Target, the oxidoreductase FAD/NAD(P)-binding domain-containing protein from Bacteria: MTAGLPFLFVASGTGISPFHSFVKQYEGLDYQVLHGVRLAEESYEREEYESGRYIACTSQDEKGDFHGRVTDYLIANPVNSDTLCYLCGNCDMIHDVFDILEKQGVKSENILTEVYF
Binder, the starting 72-residue minibinder: SEERRRLRRNARRFRAIYREVAAEFGLSPRARSRKRFRLFAILLEILAEYGERDDVSDEEVRRQFRERYAAQ

Backbone model:
């Protein structure tokens, strides 16, 4: 698939696990993963993603791919309104990201959320 | 493209079925559980395998959810 990103996966902490399994199973999937962690060492599986498809948003160090929260990244890097969005992690992250995506034109029917600690 | 439209249609179809199956298994979205998280992972597996196809029925998708959930 060569047209824009059909999938956006936003995770905090260990909420990344279903997305990791998903992208490993489906070669050629058009996706972007945003993973919110405190420190870069918490992004243990980052090498298992295609180059450029995974962004570690590290809020408490500068060693990640982006210094800040996933919300900061999305504000700076808006998604196309037809993107399919999957959010998995803590409630605060999900709430904030959902709001940003809707303001960017993503319809709520294209956003699926799952709370995970 | 037609592939993107098909994928969006199927993602919505499969999400609706996911919600039906979750309810059938008594997996409340408010009462977070490892079982609900596992079913969510199965949704993504099914999307990866079937999302760009146009020859898969809702009944087949339901069967895939139930089989994979029972196997895990």
């Amino acid at each position: 698939m060569t047209a824009g990103l059909p999938f956006l996966f936003v995770a905090s902490g260990t909420g990344i696990s279903p997305f990791h399994s998903f992208v490993k199973q489906y070669e050629g999937l058009d996706y972007q993963v945003l993973h919110g962690v405190r420190l870069a060492e918490e992004s243990y599986e980052r090498e298992e993603y295609e180059s450029g498809r995974y962004i570690a948003c590290t809020s408490q160090d500068e060693k990640g791919d982006f210094h800040g929260r996933v919300t900061d990244y999305l504000i700076a890097n808006p998604v196309n309104s037809d993107t399919l969005c999957y959010l998995c992690g803590n409630c605060d992250m999900i709430h904030d990201v959902f709001d940003i995506l809707e303001k960017q034109g993503v319809k709520s029917e294209n956003i699926l959320t799952e709370v995970y600690f | 493209s037609e592939e993107r439209r098909r994928l969006r249609r199927n993602a919505r179809r499969f999400r609706a079925i996911y919600r039906e199956v979750a309810a059938e298994f008594g997996l409340s979205p408010r009462a977070r559980s490892r079982k609900r998280f596992r079913l969510f992972a199965i949704l993504l597996e099914i999307l990866a395998e079937y999302g760009e196809r146009d020859d898969v029925s809702d009944e087949e998708v339901r069967r895939q959810f139930r089989e994979r959930y029972a196997a895990q």

Every structure and binding effect described here was predicted by computation; nothing was measured.

The starting binder met the target mainly through its first two helices. From helix 1, Leu7 lay against the target's Phe7, Arg8 formed a salt bridge with Asp82, Arg12 and Arg15 hydrogen-bonded at Asn110 and Glu109, and Tyr18 hydrogen-bonded to Glu114. From helix 2, Phe37, Phe40, Leu44, Leu47 and Ala48 covered a greasy patch that included the target's Pro18, Phe19, Phe22 and Tyr86, while Arg36 paired with Glu114. Arg32, in the loop between these helices, reached the target's Val115, Tyr116 and Phe117. The site therefore mixed hydrophobic surface with acidic side chains and exposed backbone.

## Candidate 1: Arg30Glu

Judged against the running best, here the starting design, the Arg30Glu variant's predicted hold on the target was neither firmer nor looser. Residue 30 sits in the loop before helix 2 and had no lasting target contact as arginine or as glutamate. Reversing a charge there probably mattered little because nothing on the target was close. The starting design stayed the running best.

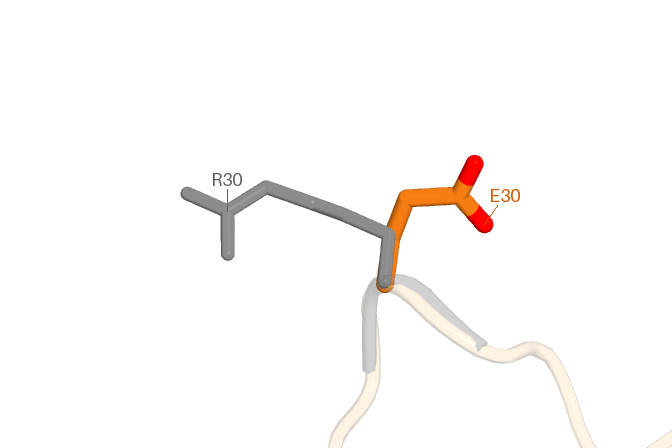
Close-up of Arg30Glu, with the old side chain in gray and the new one in orange; no target residue, which would be blue, is close enough to be drawn. In every panel, a dashed line is a polar contact in that particular model; the description keeps to bonds found in a majority of the models.

## Candidate 2: Arg32Glu, Arg36Thr and Ala48Ile

After Arg32Glu, Arg36Thr and Ala48Ile, the binder was predicted to bind more loosely, so the edits were dropped. Arg32 had touched the target's Val115, Tyr116 and Phe117, Arg36 had paired with Glu114, and Ala48 had nestled against Phe22 and Tyr26. The model could not place the variant reliably, so its new contacts are unknown. Losing two positive charges near an acidic residue may have hurt, but the three edits cannot be separated.

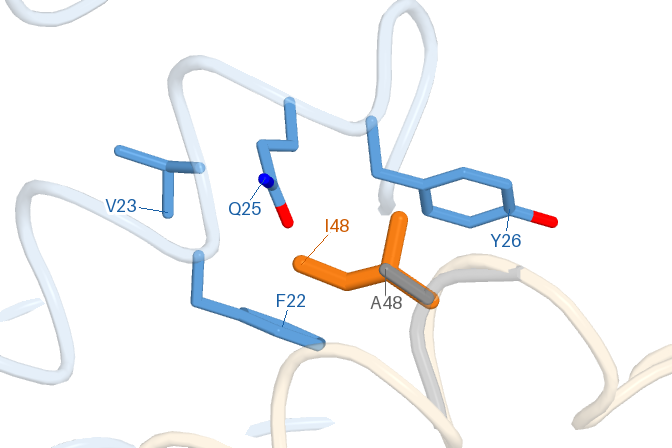
Close-up of Ala48Ile, laid onto the earlier design's pose, near the target's Phe22, Val23, Gln25 and Tyr26.

## Candidate 3: Arg8Lys and Leu44Val

The Arg8Lys and Leu44Val pair compromised predicted affinity for the target, and the running best was unchanged. Arg8 had bridged to the target's Asp82 and rested on Leu84; Leu44 had filled space beside Pro18, Phe19, Phe22 and Tyr86. No trustworthy placement emerged for the variant. Valine is smaller than leucine and may have filled the greasy patch less well, though lysine could equally share the blame.

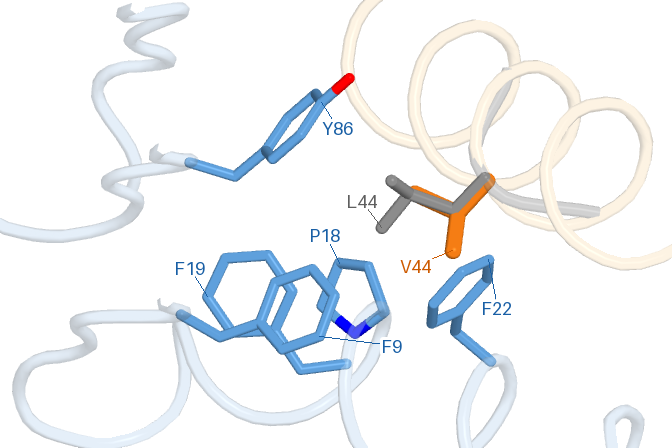
Close-up of Leu44Val, laid onto the earlier design's pose, near the target's Phe9, Pro18, Phe19, Phe22 and Tyr86.

## Candidate 4: Arg19Tyr and Glu45His

The predicted binding verdict for Arg19Tyr with Glu45His in the binder was steady, and neither edit was kept. Residue 19, on helix 1, only grazed the target's Leu112 before and after. On helix 2, His45 gained a hydrogen bond to Gln25 and contact with Tyr26, where Glu45 had made little of either. Elsewhere, Leu47 lost Phe22 and Glu52 lost its hydrogen bond to Tyr26, so gains and losses may have cancelled.

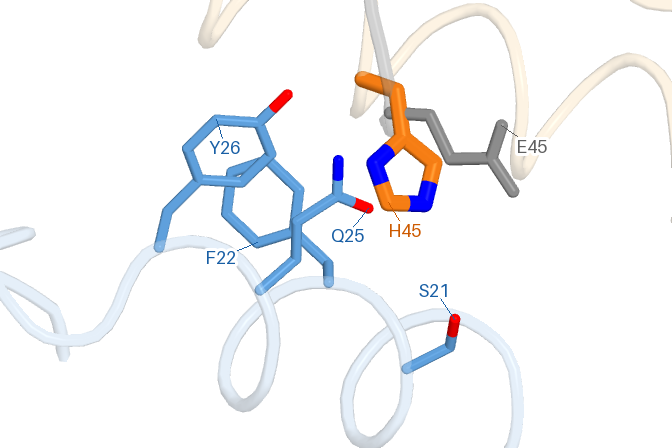
Close-up of Glu45His near the target's Ser21, Phe22, Gln25 and Tyr26.

## Candidate 5: Arg8Gln and Ala48Met

With Arg8Gln and Ala48Met tried together, binding to the target dropped, per the model, and the running best stood. Arg8 had supplied the salt bridge to the target's Asp82, and Ala48 a small contact with Phe22 and Tyr26. The variant had no dependable pose. Glutamine carries no charge to pair with Asp82, which may have contributed, but the longer methionine is not cleared either.

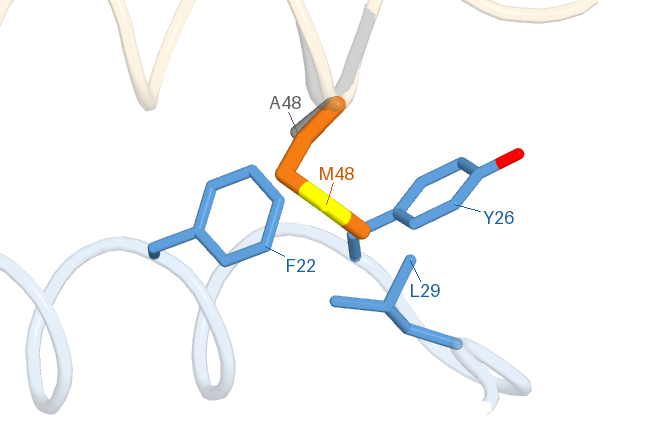
Close-up of Ala48Met, laid onto the earlier design's pose, near the target's Phe22, Tyr26 and Leu29.

## Candidate 6: Arg8His and Glu45Tyr

Arg8His plus Glu45Tyr was probably a neutral change by prediction, and it was not carried forward. His8 kept to the same neighborhood as Arg8, hydrogen-bonding to the backbone of the target's Asp82 and touching Leu84. Tyr45 lay against Gln25, which Glu45 had hardly met. Leu47 again lost Phe22, and Glu52 its bond to Tyr26. The new contacts perhaps offset those losses.

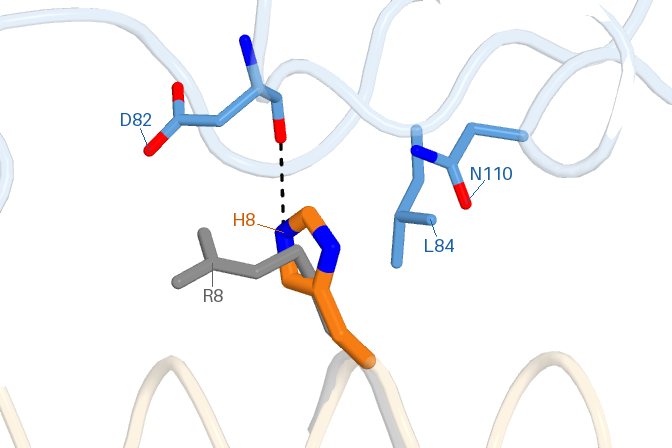
Close-up of Arg8His near the target's Asp82, Leu84 and Asn110.

## Candidate 7: Leu47Arg

Judged against the running best, the Leu47Arg variant's predicted hold on the target was looser, and the edit was discarded. Leu47, on helix 2, had rested on the target's Phe22. No reliable pose was found with arginine. This was a single edit, so the loss belongs to it: a charged side chain was probably a poor replacement for a greasy one beside phenylalanine.

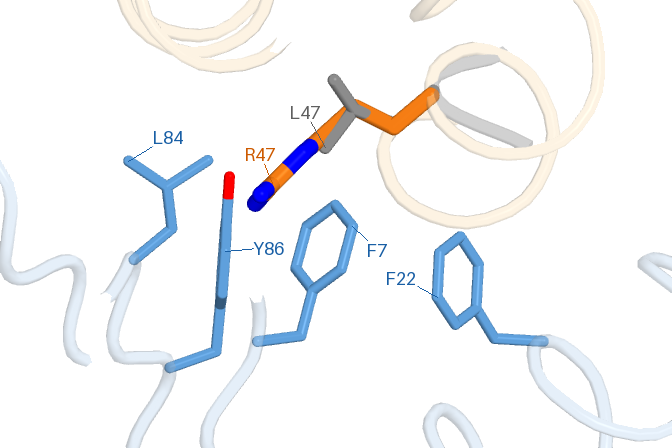
Close-up of Leu47Arg, laid onto the earlier design's pose, near the target's Phe7, Phe22, Leu84 and Tyr86.

## Candidate 8: Arg66Phe

After Arg66Phe, the binder was predicted to bind as before, and the running best remained the starting design. Residue 66 lies on helix 3, away from the target, and neither side chain made a steady contact. That distance probably explains the flat result.

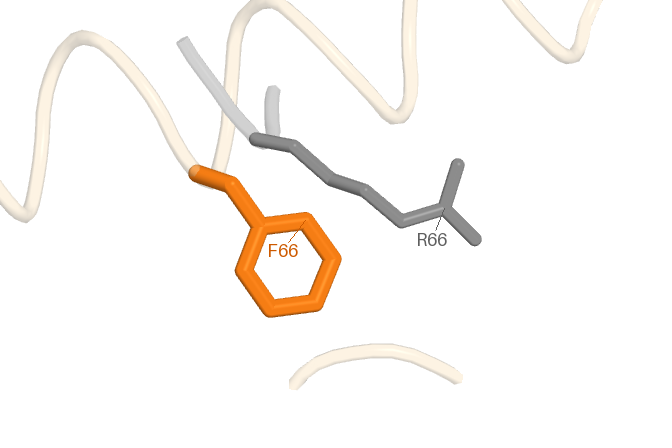
Close-up of Arg66Phe; no target residue is close enough to be drawn.

## Candidate 9: Arg8Tyr, Arg15Met and Phe37Tyr

The Arg8Tyr, Arg15Met and Phe37Tyr combination boosted predicted affinity for the target by a large margin, and all three edits were carried forward. Tyr8 gave up the salt bridge to Asp82 for contact with the target's Pro6, Phe7 and Leu29. Met15 gave up a hydrogen bond to the Glu109 backbone and settled among Leu84, Tyr86, Asn110 and Leu112. Tyr37 kept Pro18, Cys88 and Tyr116 and added Glu114. Trading charge for greasy contact may have helped, but the shares of the three edits were not yet known.

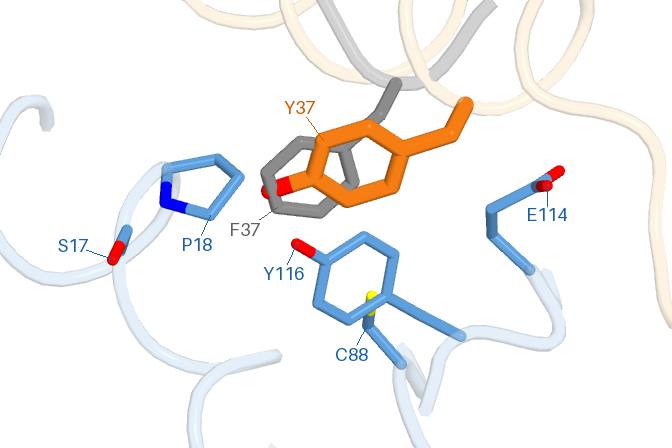
Close-up of Phe37Tyr near the target's Ser17, Pro18, Cys88, Glu114 and Tyr116.

## Candidate 10: Arg12Asn

The predicted binding verdict for Arg12Asn in the binder was much worse, so Arg12 was retained. In the new running best, Arg12 hydrogen-bonded to the backbone of the target's Asp82 and lay along Leu84. Asn12 only brushed Leu84 and Asn110. Asparagine is shorter and uncharged, and probably could not replace that reach.

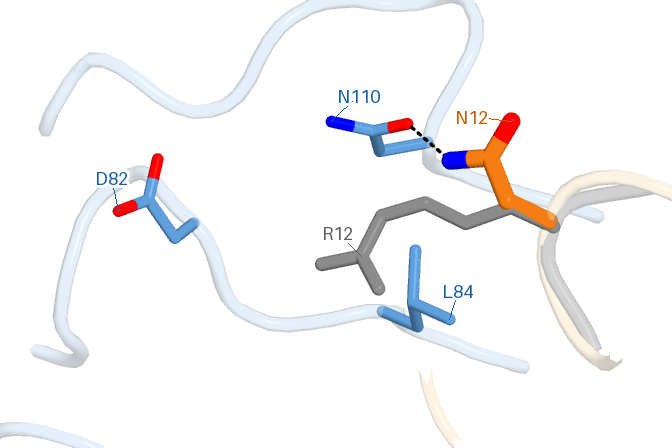
Close-up of Arg12Asn near the target's Asp82, Leu84 and Asn110.

## Candidate 11: Tyr8Arg and Met15Arg

With Tyr8Arg and Met15Arg tried together, binding to the target dropped sharply, per the model; both edits were rejected. They restored the starting residues at these positions while keeping Tyr37. Arg8 regained a hydrogen bond to the Asp82 backbone but lost the target's Phe7 and Leu29. Arg15 regained the Glu109 backbone but lost Leu84 and Tyr86. The lost greasy contact probably outweighed the polar gains, though the pair does not show which position mattered more.

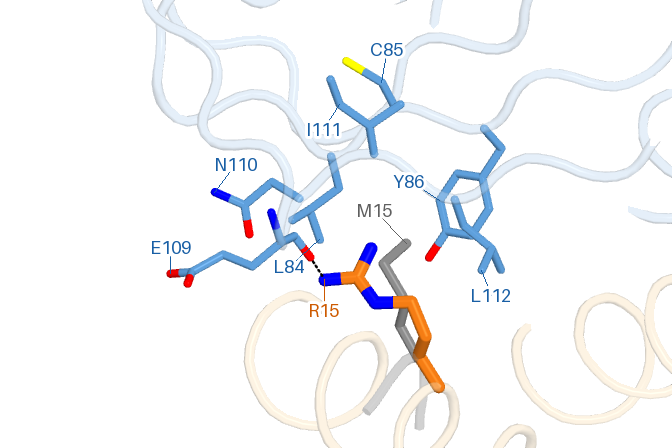
Close-up of Met15Arg near the target's Leu84, Cys85, Tyr86, Glu109, Asn110, Ile111 and Leu112.

## Candidate 12: Met15Tyr

Met15Tyr was probably a much worse binder by prediction, and Met15 stayed. Tyr15 kept the target's Leu112 and hydrogen-bonded to the Thr113 backbone, but lost Leu84, Tyr86 and Asn110. The whole pose shifted, and Arg12 lost its bond to the Asp82 backbone. Tyrosine's bulkier ring probably fitted this spot less well than methionine.

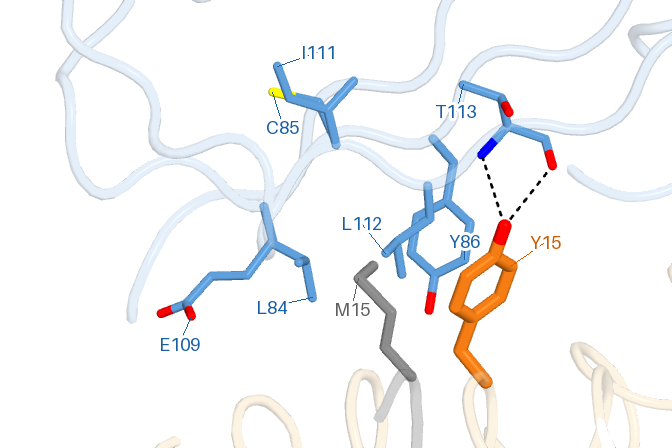
Close-up of Met15Tyr near the target's Leu84, Cys85, Tyr86, Glu109, Ile111, Leu112 and Thr113.

## Candidate 13: Tyr18Arg, Ala31Gly and Tyr37Phe

Judged against the running best, the variant with Tyr18Arg, Ala31Gly and Tyr37Phe had a far looser predicted hold on the target, and none of the edits was kept. Arg18 stayed on the target's Leu112 and added a salt bridge with Glu114. Residue 31, in the loop, touched nothing. Phe37 lost side-chain contact with Glu114 but kept its backbone hydrogen bond there. These contacts do not account for so large a drop, and the edits cannot be told apart.

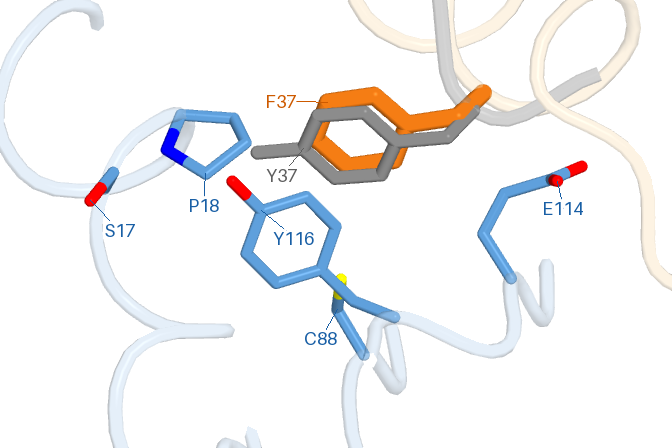
Close-up of Tyr37Phe near the target's Ser17, Pro18, Cys88, Glu114 and Tyr116.

## Candidate 14: Tyr8Leu and Tyr37Phe

After Tyr8Leu and Tyr37Phe, the binder was predicted to bind much more loosely, so both tyrosines remained. Leu8 held the target's Pro6 and gained Leu84, but lost Phe7 and Leu29. Phe37 lost Glu114 altogether. Losing tyrosine's ring at one position and its hydroxyl at the other may both have cost something; the pair cannot say how much each did.

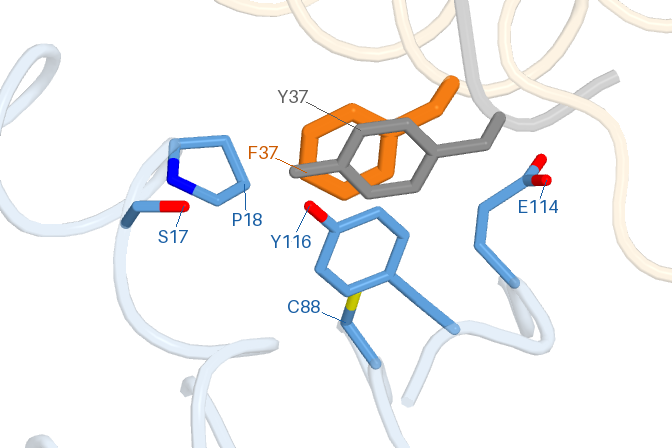
Close-up of Tyr37Phe, here made alongside Tyr8Leu, near the target's Ser17, Pro18, Cys88, Glu114 and Tyr116.

## Candidate 15: Arg4Phe and Pro29Gly

Arg4Phe with Pro29Gly boosted predicted affinity for the target, and both edits joined the running best. Arg4, near the start of helix 1, had hydrogen-bonded to the backbone of the target's Glu27 and Gly28 and touched Leu29. Phe4 replaced those bonds with contact against Tyr26, Gly28 and Leu29. Residue 29, in the binder's loop, met nothing either way. An aromatic ring probably suited Tyr26 and Leu29, but glycine's share is untested.

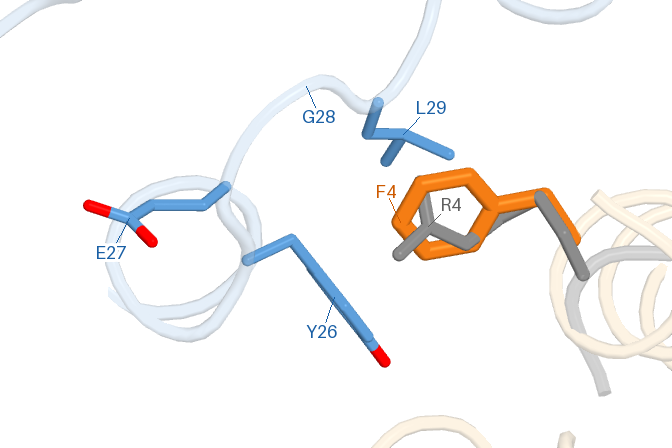
Close-up of Arg4Phe near the target's Tyr26, Glu27, Gly28 and Leu29.

## Candidate 16: Met15Arg

The predicted binding verdict for Met15Arg in the binder was much worse, and Met15 was kept. Arg15 hydrogen-bonded to the target's Tyr86 and to the Glu109 backbone, yet lost Leu112. Made alone this time, the edit showed that arginine itself was unfavorable here in the model. Its charge probably sat less comfortably than methionine beside leucine.

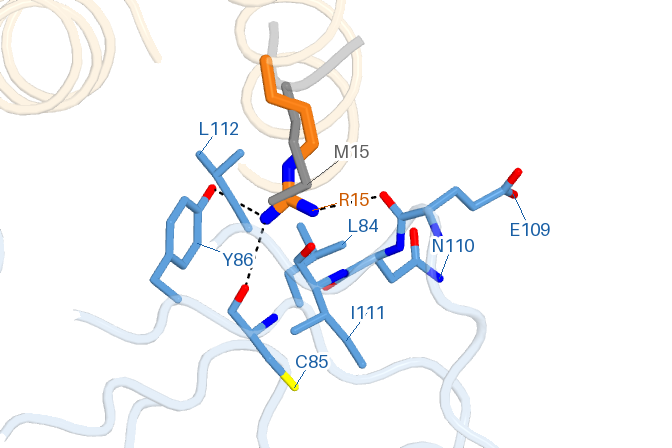
Close-up of Met15Arg, made alone, near the target's Leu84, Cys85, Tyr86, Glu109, Asn110, Ile111 and Leu112.

## Candidate 17: Tyr18Phe

With Tyr18Phe tried, binding to the target rose, per the model, and the edit was carried forward. Tyr18 had rested on the target's Leu112, and Phe18 did the same, so the listed contacts do not explain the gain. One possibility is that phenylalanine, lacking the hydroxyl, was simply more at ease beside leucine.

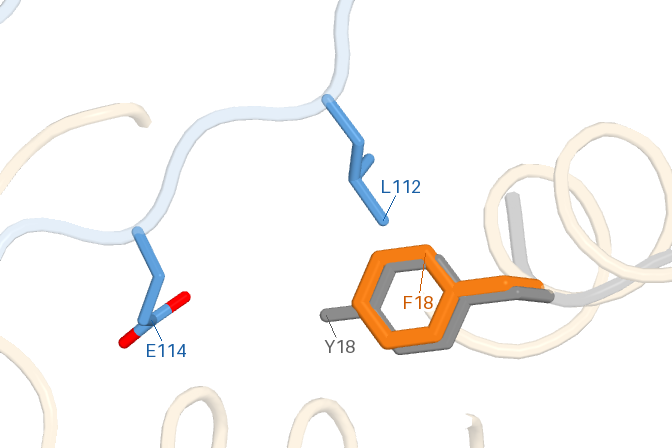
Close-up of Tyr18Phe near the target's Leu112 and Glu114.

This last candidate was the best design overall, predicted to bind far better than the start. It carries Arg4Phe, Arg8Tyr, Arg15Met, Tyr18Phe, Pro29Gly and Phe37Tyr.

Final binder: SEEFRRLYRNARRFMAIFREVAAEFGLSGRARSRKRYRLFAILLEILAEYGERDDVSDEEVRRQFRERYAAQ

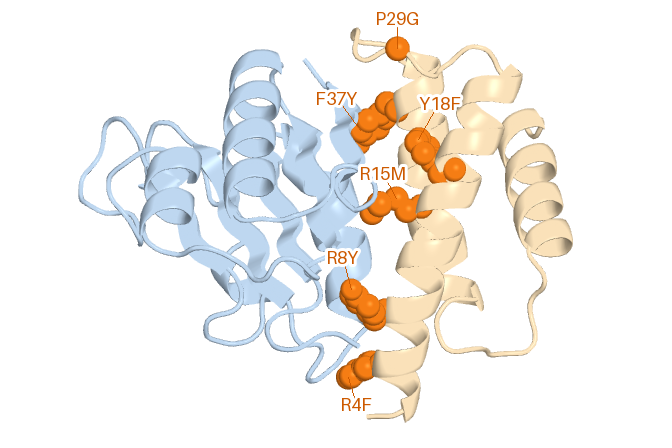
The whole final complex, with the target in pale blue, the binder in pale orange and the side chains that differ from the start as orange spheres.

## What this target wants from a binder

The predictions favor a largely greasy helix 1 with a few well-placed arginines. Position 15 is the clearest case: methionine, against the target's Tyr86, Asn110 and Leu112, outdid both arginine and tyrosine in single edits. Phenylalanine was favored over tyrosine at position 18, beside Leu112. Aromatic residues at positions 4 and 8 look favorable near the target's loops, but those edits always came with others. Arg12 should stay; asparagine in its place was strongly disfavored.

On helix 2, the predictions favor keeping Leu47 against the target's Phe22 and avoiding a charge there. Leu44 and Ala48 are best left alone, and so are Arg32 and Arg36 near the target's Tyr116 and Glu114, though each was tested only in company. Tyr37 belonged to the best designs, but its own contribution was never isolated.

Positions 30 and 66 touch nothing and offered no predicted gain. The broader caution is that an added hydrogen bond or salt bridge did not reliably pay: at position 15, arginine made more polar contacts than methionine and was still predicted to bind far worse.